Designing a nanobody against a Pilibacter termitis nucleotidyltransferase domain

The surface this nanobody covers brings together several kinds of chemistry: acidic loops and strands, a helical stretch with exposed leucine and phenylalanine, and another helix with polar and charged side chains. It belongs to the polymerase beta nucleotidyltransferase domain-containing protein of Pilibacter termitis.

Target sequence: MVYTIEEIKEKVRPIAEKYEVPKIYIFGSYAKGQADSESDVDILYQKKGSKVIGFVKYEFQEELEKTLGLETDIITLESLNHEKNREHLPLFIGRVEHDKVLIYEK

Starting nanobody: QVQLVETGGGLVQPGGSLKLSCAASGSIVRKYAMGWYRQAPGKQRELVATMFKDGGTYSEDSVKGRFTISRDNAKNTVYLQMNSLKPEDTAVYYCNAFRFRAGGEDYWGQGTQVTVSS

Here is the predicted structure of the unmutated complex.
Amino acid sequence: MVYTIEEIKEKVRPIAEKYEVPKIYIFGSYAKGQADSESDVDILYQKKGSKVIGFVKYEFQEELEKTLGLETDIITLESLNHEKNREHLPLFIGRVEHDKVLIYEK
Amino acid sequence: QVQLVETGGGLVQPGGSLKLSCAASGSIVRKYAMGWYRQAPGKQRELVATMFKDGGTYSEDSVKGRFTISRDNAKNTVYLQMNSLKPEDTAVYYCNAFRFRAGGEDYWGQGTQVTVSS
Repeated sequence: MVYTIEEIKEKVRPIAEKYEVPKIYIFGSYAKGQADSESDVDILYQKKGSKVIGFVKYEFQEELEKTLGLETDIITLESLNHEKNREHLPLFIGRVEHDKVLIYEK
Repeated sequence: QVQLVETGGGLVQPGGSLKLSCAASGSIVRKYAMGWYRQAPGKQRELVATMFKDGGTYSEDSVKGRFTISRDNAKNTVYLQMNSLKPEDTAVYYCNAFRFRAGGEDYWGQGTQVTVSS
């Protein structure tokens, strides 16, 4: 199955509200309109100001996956600049910034 | 759990070619960003090339035009075609599979040696 962006917005909104996430974007194949039945949903969210702290990120990811019925990749705006992801970040920063589509804002 | 096995390394003369393979366990090459890295003696490990999930690619300037990353989804394998090899390309080459999830998913193979000498 392949969601429209509007369908993703509708499914994500109650979860974003529950965890008080200020902003959520998608990127990757769904954001580019290139998703197929094997595509996962790539999520970029603002952690600062949210309740997604510590181990709660696993619950957040699980709830997103249950609601969407698809695997999700999740990354935070904060981790795009974090040193531990440095080996991969130069490859992803430009692509994520170019492709991202805002799907939720508080 | 992901296991990665690199093959195709060896000894080659300057100007020669090699094709490295990275076989992954499970059907994962579409779900991960797949990368080739290398580490020369006494140096830090450096990125060589990446295949993004959407099929887009990136190569470092030092290998751009000489090395090409590709994938075969049916074989769950990623390749690095290395042409016009130079002595400075001598290194252990590692395959990497990376995915943004809660907790992170970052897997490395054990490496394959590439030696370029006259």

Every structure here is computed, and every change in binding is a prediction rather than a measurement. Nanobody residues are numbered sequentially, without an antibody numbering scheme. Substitutions are always in the binder, and each mutant is compared with the working design, the best one so far.

1. What happens with Phe52Leu and Lys53Thr in CDR2, plus Arg99Ala in CDR3? Predicted binding is greatly reduced. In the starting binder, Phe52 rests against the target's Leu91, Phe92 and Arg95. Lys53 forms salt bridges with target Asp40, Asp42 and Asp73, and Arg99 with target Asp40, Glu71 and Asp73. The mutant cannot be placed reliably, so its contacts are unknown, but removing positive charge from beside this acidic cluster is a likely cost.

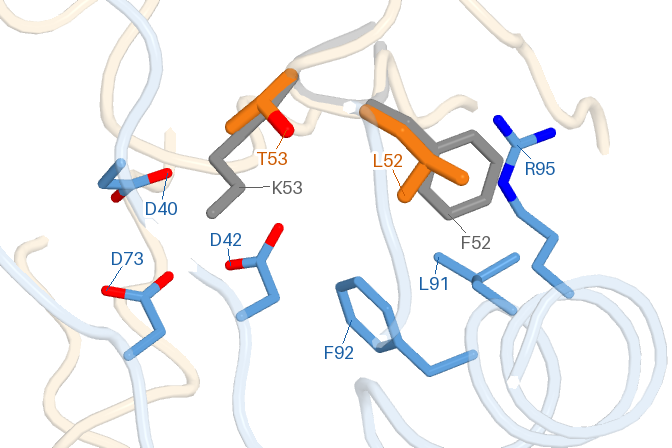
Phe52Leu and Lys53Thr, laid onto the earlier pose near target Asp40, Asp42, Asp73 and Phe92, with old side chains gray, new ones orange and target residues blue. Throughout, dashed lines are the polar contacts of just the one model drawn; the text goes by what most predictions agree on, which may be fewer bonds.

2. How does the binder take Phe52Val with the CDR3 substitutions Phe98Trp and Gly103Pro? Its predicted binding is reduced. Binder Phe98 lay against target His88 and Phe92, while Gly103 only grazed target Lys57 and Tyr58. No dependable pose emerges. Valine may be too short, tryptophan too bulky or proline too restrictive for the loop.

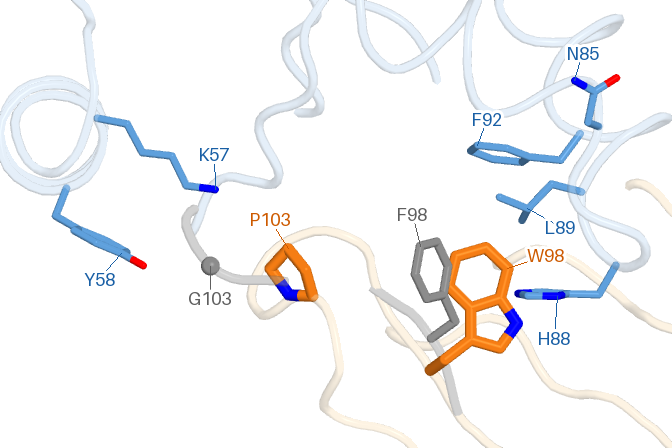
Phe98Trp and Gly103Pro, with target Lys57, Tyr58, His88 and Phe92.

3. What of Ala33Met in CDR1, joined by Phe52His and Lys53Pro? The result is a large reduction in predicted binding. Binder Ala33 sat against target Phe92, where a long methionine might crowd the interface. Proline at 53 gives up the charge that met the target's aspartates and also constrains CDR2. With the pose uncertain, both explanations remain inferences.

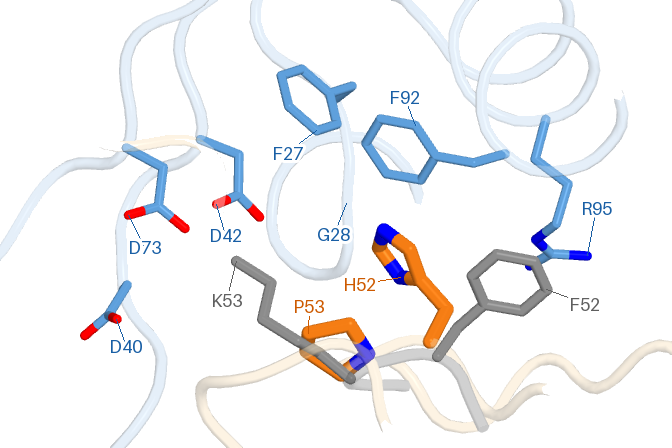
Phe52His and Lys53Pro, with target Asp40, Asp42, Asp73, Phe92 and Arg95.

4. Suppose Phe52His comes instead with Gly56Glu in CDR2 and Phe100Met in CDR3? Predicted binding is essentially unchanged, and the starting design stays. Binder His52 trades the phenylalanine's partners for target Leu89. Glu56 forms salt bridges with target Lys32 and Arg95, where glycine hardly reached Arg95. Met100 keeps target Ile75 and Phe92 and adds Asn85 and Leu89, but loses a backbone hydrogen bond to Ile74. Nearby, binder Ala33 shifts from target Phe92 to Leu89, and Leu47 from target Leu91 to Pro90. Gains and losses seem to cancel.

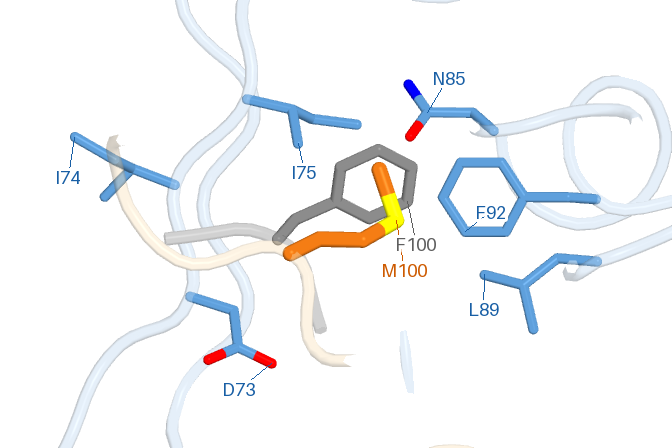
Phe100Met, with target Ile74, Ile75, Asn85, Leu89 and Phe92.

5. Where do Arg30Lys in CDR1, Arg99Glu and Ala102Gly in CDR3 lead? They leave predicted binding sharply reduced. Binder Arg30 paired with target Asp36, as lysine could in principle. Ala102 nestled against target Lys57, Tyr58 and Gln61, with a backbone hydrogen bond to the last. The new arrangement is unresolved, but glutamate at 99 would put negative charge among the target's carboxylates, making repulsion the main suspect.

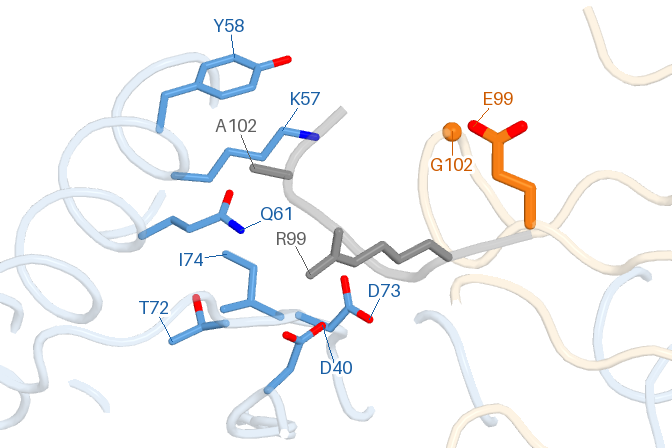
Arg99Glu and Ala102Gly, with target Asp40, Asp73, Lys57, Tyr58 and Gln61.

6. What about Gly56Ser, Phe100Ile and Gly103Ala? Here predicted binding is reduced. Both binder glycines were marginal to the interface, whereas Phe100 covered target Ile75 and Phe92 and bonded to the Ile74 backbone. There is no trustworthy pose to inspect. Branched isoleucine may fit less readily than flexible methionine did, or the loops may miss a glycine's freedom.

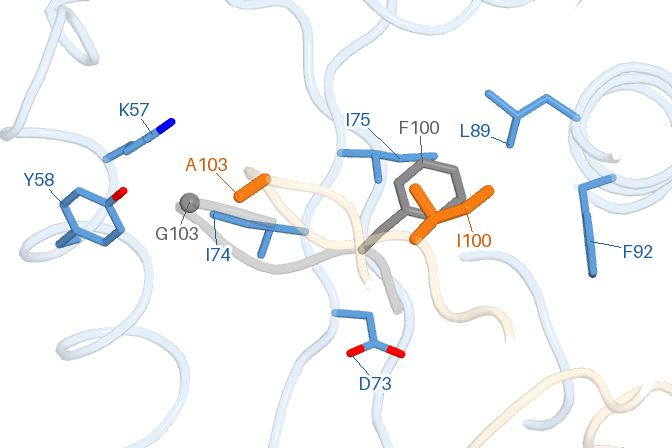
Phe100Ile and Gly103Ala, with target Lys57, Tyr58, Ile74, Ile75 and Phe92.

7. How do Asp54Asn and Tyr58Val in CDR2 fare alongside Arg99His? Predicted binding is reduced by a wide margin. Binder Asp54 formed salt bridges with target Lys32 and Arg95, though it also lay near the like charge of target Asp99. Binder Tyr58 leaned on target Leu91. The mutant's placement is unclear, but neutral asparagine and mostly neutral histidine would give up ion pairs with both basic and acidic partners.

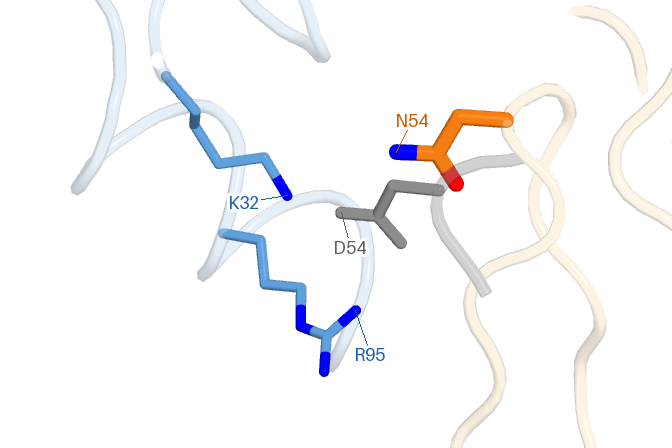
Asp54Asn, with target Lys32 and Arg95.

8. And if Arg30Phe and Phe52Leu accompany Asp106Phe in CDR3? This set gives reduced predicted binding, with no settled pose. Phenylalanine at 30 cannot keep the salt bridge to target Asp36, and leucine at 52 offers less surface to target Leu91, Phe92 and Arg95. Binder Asp106 scarcely met target His88, so its old contacts say little about its part.

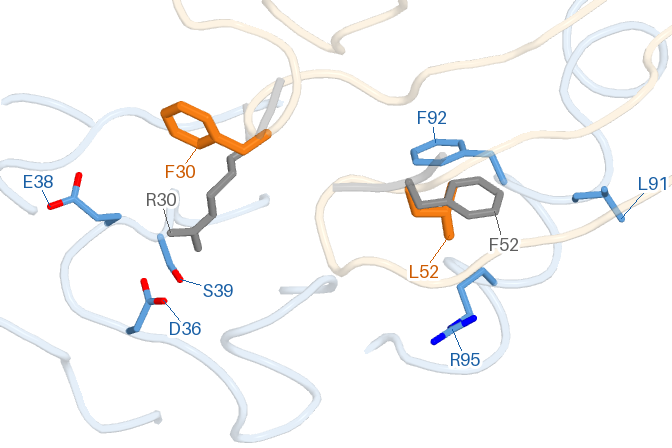
Phe52Leu and Arg30Phe, with target Asp36, Leu91, Phe92 and Arg95.

9. What follows from Thr57Glu and Tyr58Gly in CDR2, with Ala102Asn? Predicted binding is improved, and this mutant becomes the working design. The contacts do not readily explain why. Binder Glu57 only brushes target Arg95, Gly58 gives up most of the contact with target Leu91, and Asn102 is looser against the target than alanine was. Elsewhere, binder Leu47 gains target Pro90, Phe98 gains target Leu89, and the hydrogen bond from Tyr37 moves to the backbone of target His88. Binder Ala33 loosens from target Phe92, and Arg45 loses target Glu87. Perhaps removing the tyrosine lets the framework settle differently.

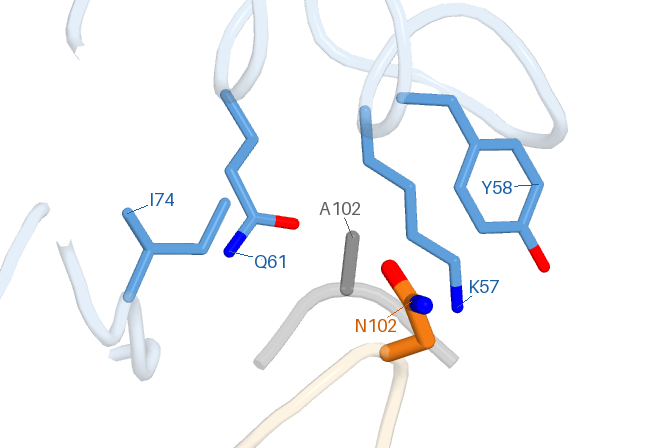
Ala102Asn, with target Lys57, Tyr58, Gln61 and Ile74.

10. What do the aromatic substitutions Gly58Phe, Arg99Tyr and Arg101Tyr bring? They bring greatly reduced predicted binding. Binder Gly58 and the CDR3 residue Arg101 touch the target only lightly in the working design, but Arg99 still pairs with target Asp40, Glu71 and Asp73. The model finds no convincing pose, plausibly because tyrosine cannot offset those charges.

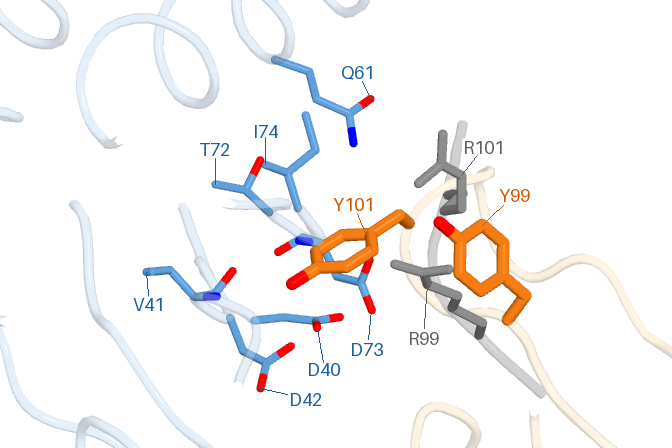
Arg101Tyr and Arg99Tyr, laid onto the earlier pose near target Asp40, Asp42, Gln61 and Asp73.

11. What is the effect of Lys31Asn in CDR1, with Asn96Val and Phe98Trp in CDR3? Predicted binding is strongly reduced, and the pose becomes uncertain. Binder Lys31 was at the fringe of target Glu71 and Asp73, Asn96 skimmed target His88, and Phe98 pressed on target Leu89. Tryptophan at 98 has now featured in two weaker predictions, suggesting limited room, though losing the lysine's charge could also matter.

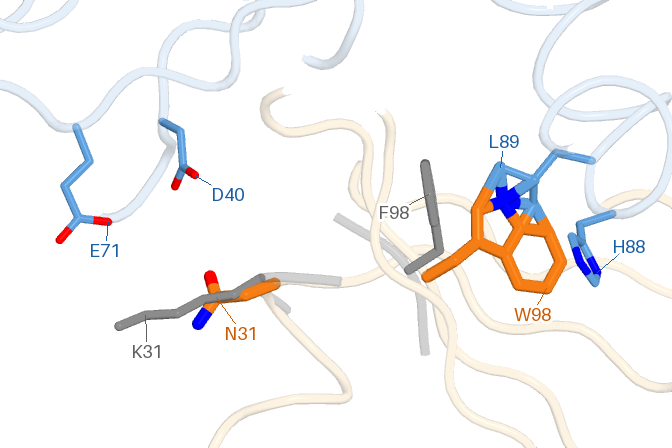
Phe98Trp and Lys31Asn, with target Asp40, Glu71, His88 and Leu89.

12. How does the working design respond to Arg30Ser, Phe52Tyr and Lys53Arg? Its predicted binding is much reduced. Serine forfeits the salt bridges that binder Arg30 now makes with target Asp36 and Glu38. The other substitutions look conservative, yet tyrosine adds a hydroxyl beside target Leu91 and Phe92, and arginine's broad tip may not fit among the aspartates as lysine did. No firm pose is available to settle it.

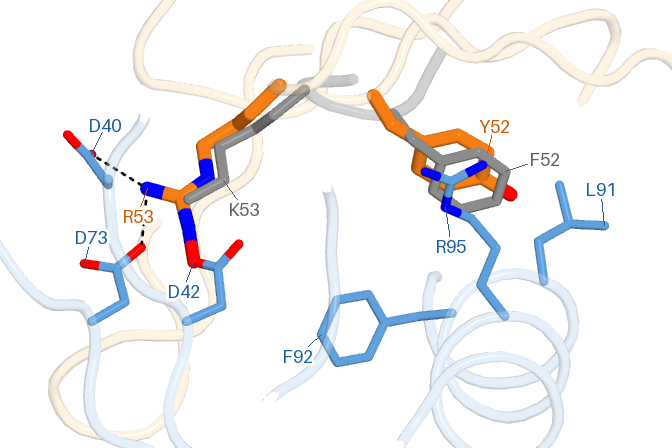
Lys53Arg and Phe52Tyr, with target Asp40, Asp42, Asp73, Leu91 and Phe92.

13. What comes of Ala33Pro, Gly56Arg and Arg99Asp? Predicted binding is heavily reduced, and the mutant's position is in doubt. Binder Ala33 and Gly56 had only glancing contact with target Phe92 and Arg95, respectively. Arginine at 56 would approach a positive target residue, while aspartate at 99 would face negative ones, so repulsion is plausible in both places. Proline may also distort CDR1.

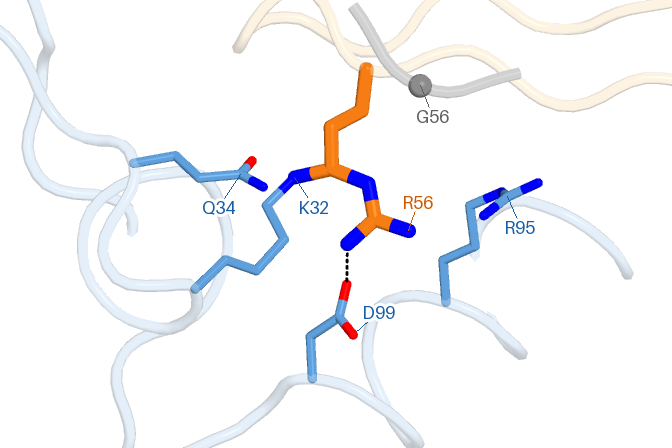
Gly56Arg, with target Lys32, Gln34, Arg95 and Asp99.

14. What about Ala33Val, Glu57Thr and Asp106Asn? Predicted binding is greatly improved, making this the working design. Binder Val33 packs against target Phe92, which alanine was barely reaching, so a slightly larger hydrophobic group seems to fill a gap. The restored Thr57 and new Asn106 make no lasting target contact, and binder Phe100 loses target Leu89. Valine offers the most visible explanation, but removing two negative charges near a partly acidic surface may contribute too.

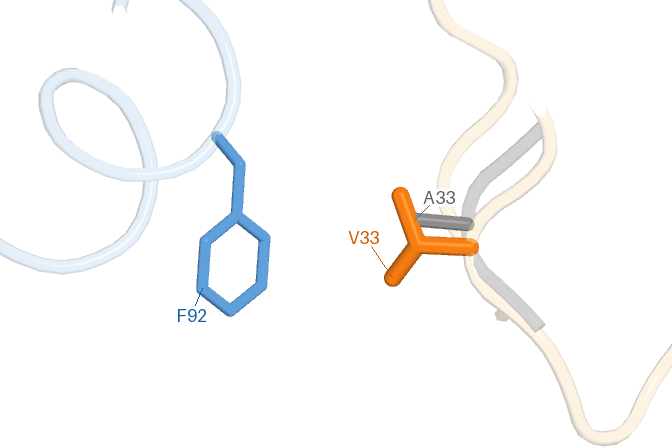
Ala33Val, with target Phe92.

15. How do Arg30Ser, Phe52Tyr and Lys53Arg behave on this background? Once again predicted binding is greatly reduced, without a credible pose. Binder Arg30 was paired with target Asp36, and Phe52 and Lys53 had their usual partners. The repeat suggests that the cost lies within this trio and carries across backgrounds, though it cannot single out a member.

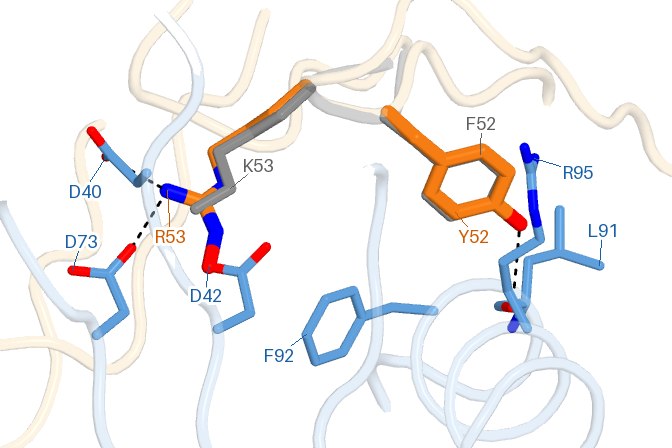
Phe52Tyr and Lys53Arg, with target Asp40, Asp42, Asp73, Phe92 and Arg95.

16. What happens with Tyr32Phe in CDR1, Gly58Tyr and Asn102Pro? There is a large reduction in predicted binding. Binder position 32 has no steady target contact either way. Asn102 had come to hydrogen-bond with target Gln61 through both backbone and side chain, and proline exchanges this for contact with target Lys57. Binder Tyr58 regains target Leu91 and Phe100 regains Leu89. However, binder Thr50 loses target Leu91, Leu47 loses Pro90, and Tyr37 loses its bond to the His88 backbone. Those last two contacts arrived with Gly58, hinting that the tyrosine displaces the framework.

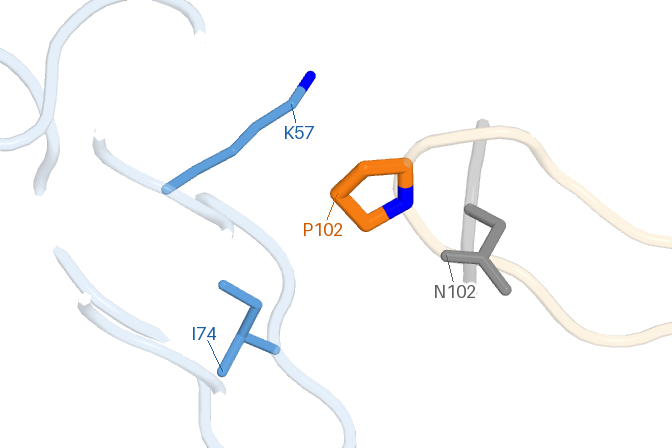
Asn102Pro, with the old binder laid onto the new pose near target Lys57 and Ile74.

17. Where do Val33Asn, Lys53Ser and Asp54Ser leave the binder? Its predicted binding is steeply reduced. The complex cannot be modelled with assurance, but the likely costs are easy to see. Asparagine puts a polar group by target Phe92, Ser53 cannot form salt bridges with the target's aspartates, and Ser54 gives up the ion pair with target Arg95.

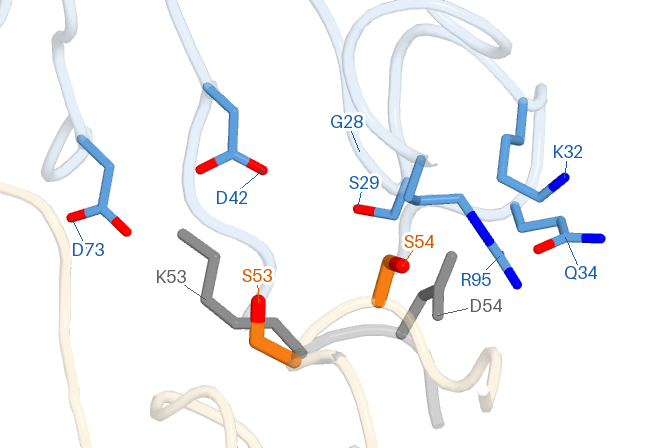
Asp54Ser and Lys53Ser, with target Lys32, Asp42, Asp73 and Arg95.

18. What do Phe52Tyr, Gly56Ala and Phe98Leu do together? Predicted binding is greatly reduced. Binder Tyr52 keeps the ring's contacts and even adds a hydrogen bond to the backbone of target Leu91, while Ala56 merely grazes target Lys32 and Arg95. Binder Leu98 retains target Leu89 but loses Phe92, and Thr50 comes away from target Leu91. The lost hydrophobic packing may outweigh the added hydrogen bond.

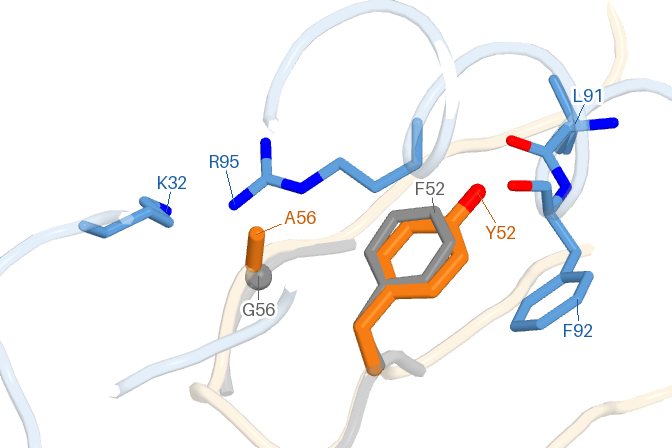
Phe52Tyr and Gly56Ala, with target Lys32, Leu91, Phe92 and Arg95.

19. What results from Lys53His, Phe100Leu and Asn102Phe? Predicted binding is severely reduced. Binder His53 touches and hydrogen-bonds to target Asp42, but the lysine's salt bridges are gone. Leu100 preserves contact with target Ile75 and Phe92. Phe102 spreads over target Tyr45, Lys57, Tyr58, Gln61 and Ile74 while losing the hydrogen bonds to Gln61, and binder Arg99 sits less snugly on target Asp73. Broader packing apparently cannot repay the lost polar interactions.

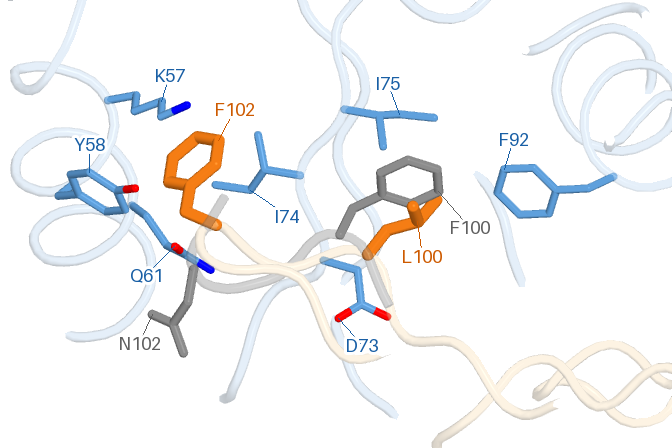
Phe100Leu and Asn102Phe, with target Tyr58, Gln61, Ile74, Ile75 and Phe92.

The best design overall is mutant 14, which carries Ala33Val, Tyr58Gly, Ala102Asn and Asp106Asn. Its predicted binding is greatly improved over the start, and its interface is modelled with confidence.

Final nanobody: QVQLVETGGGLVQPGGSLKLSCAASGSIVRKYVMGWYRQAPGKQRELVATMFKDGGTGSEDSVKGRFTISRDNAKNTVYLQMNSLKPEDTAVYYCNAFRFRNGGENYWGQGTQVTVSS

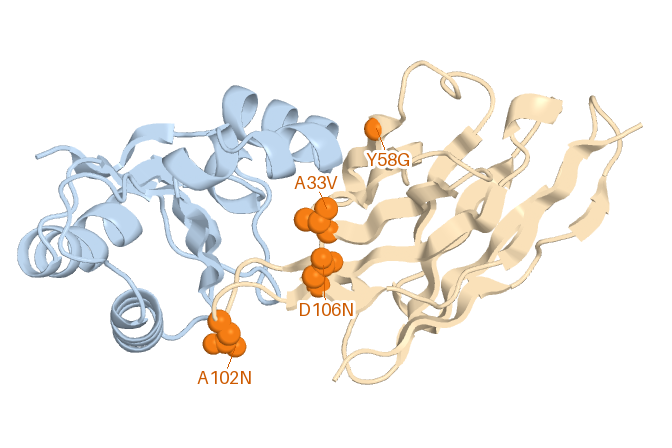
The final complex, with the target pale blue, the binder pale orange and side chains that differ from the start as orange spheres.

So what does this target want? Because substitutions always came in groups, each preference is an inference. The predictions most consistently favor keeping binder Lys53 and Arg99 against the target's acidic cluster of Asp40, Asp42, Glu71 and Asp73. Every mutant altering either does far worse, even those with arginine at 53. Around them, binder Arg30, Lys31 and Arg101 meet target Asp36, Glu71 and Glu65, while binder Asp54 pairs with target Arg95.

On the target's Leu89, Pro90, Leu91 and Phe92, the predictions favor closely fitted hydrophobic groups: binder Val33, Leu47, Phe52 and Phe98, with Phe100 also reaching target Ile75. Histidine at 52 and methionine at 100 are tolerated together in the company of Glu56. Glycine at binder position 58 goes with closer framework contact, and asparagine at 102 supplies hydrogen bonds to target Gln61. The predictions argue against neutral or acidic residues at 53 and 99, tyrosine at 52, larger or smaller replacements for Phe98, and trading hydrogen bonds at 102 for bulk.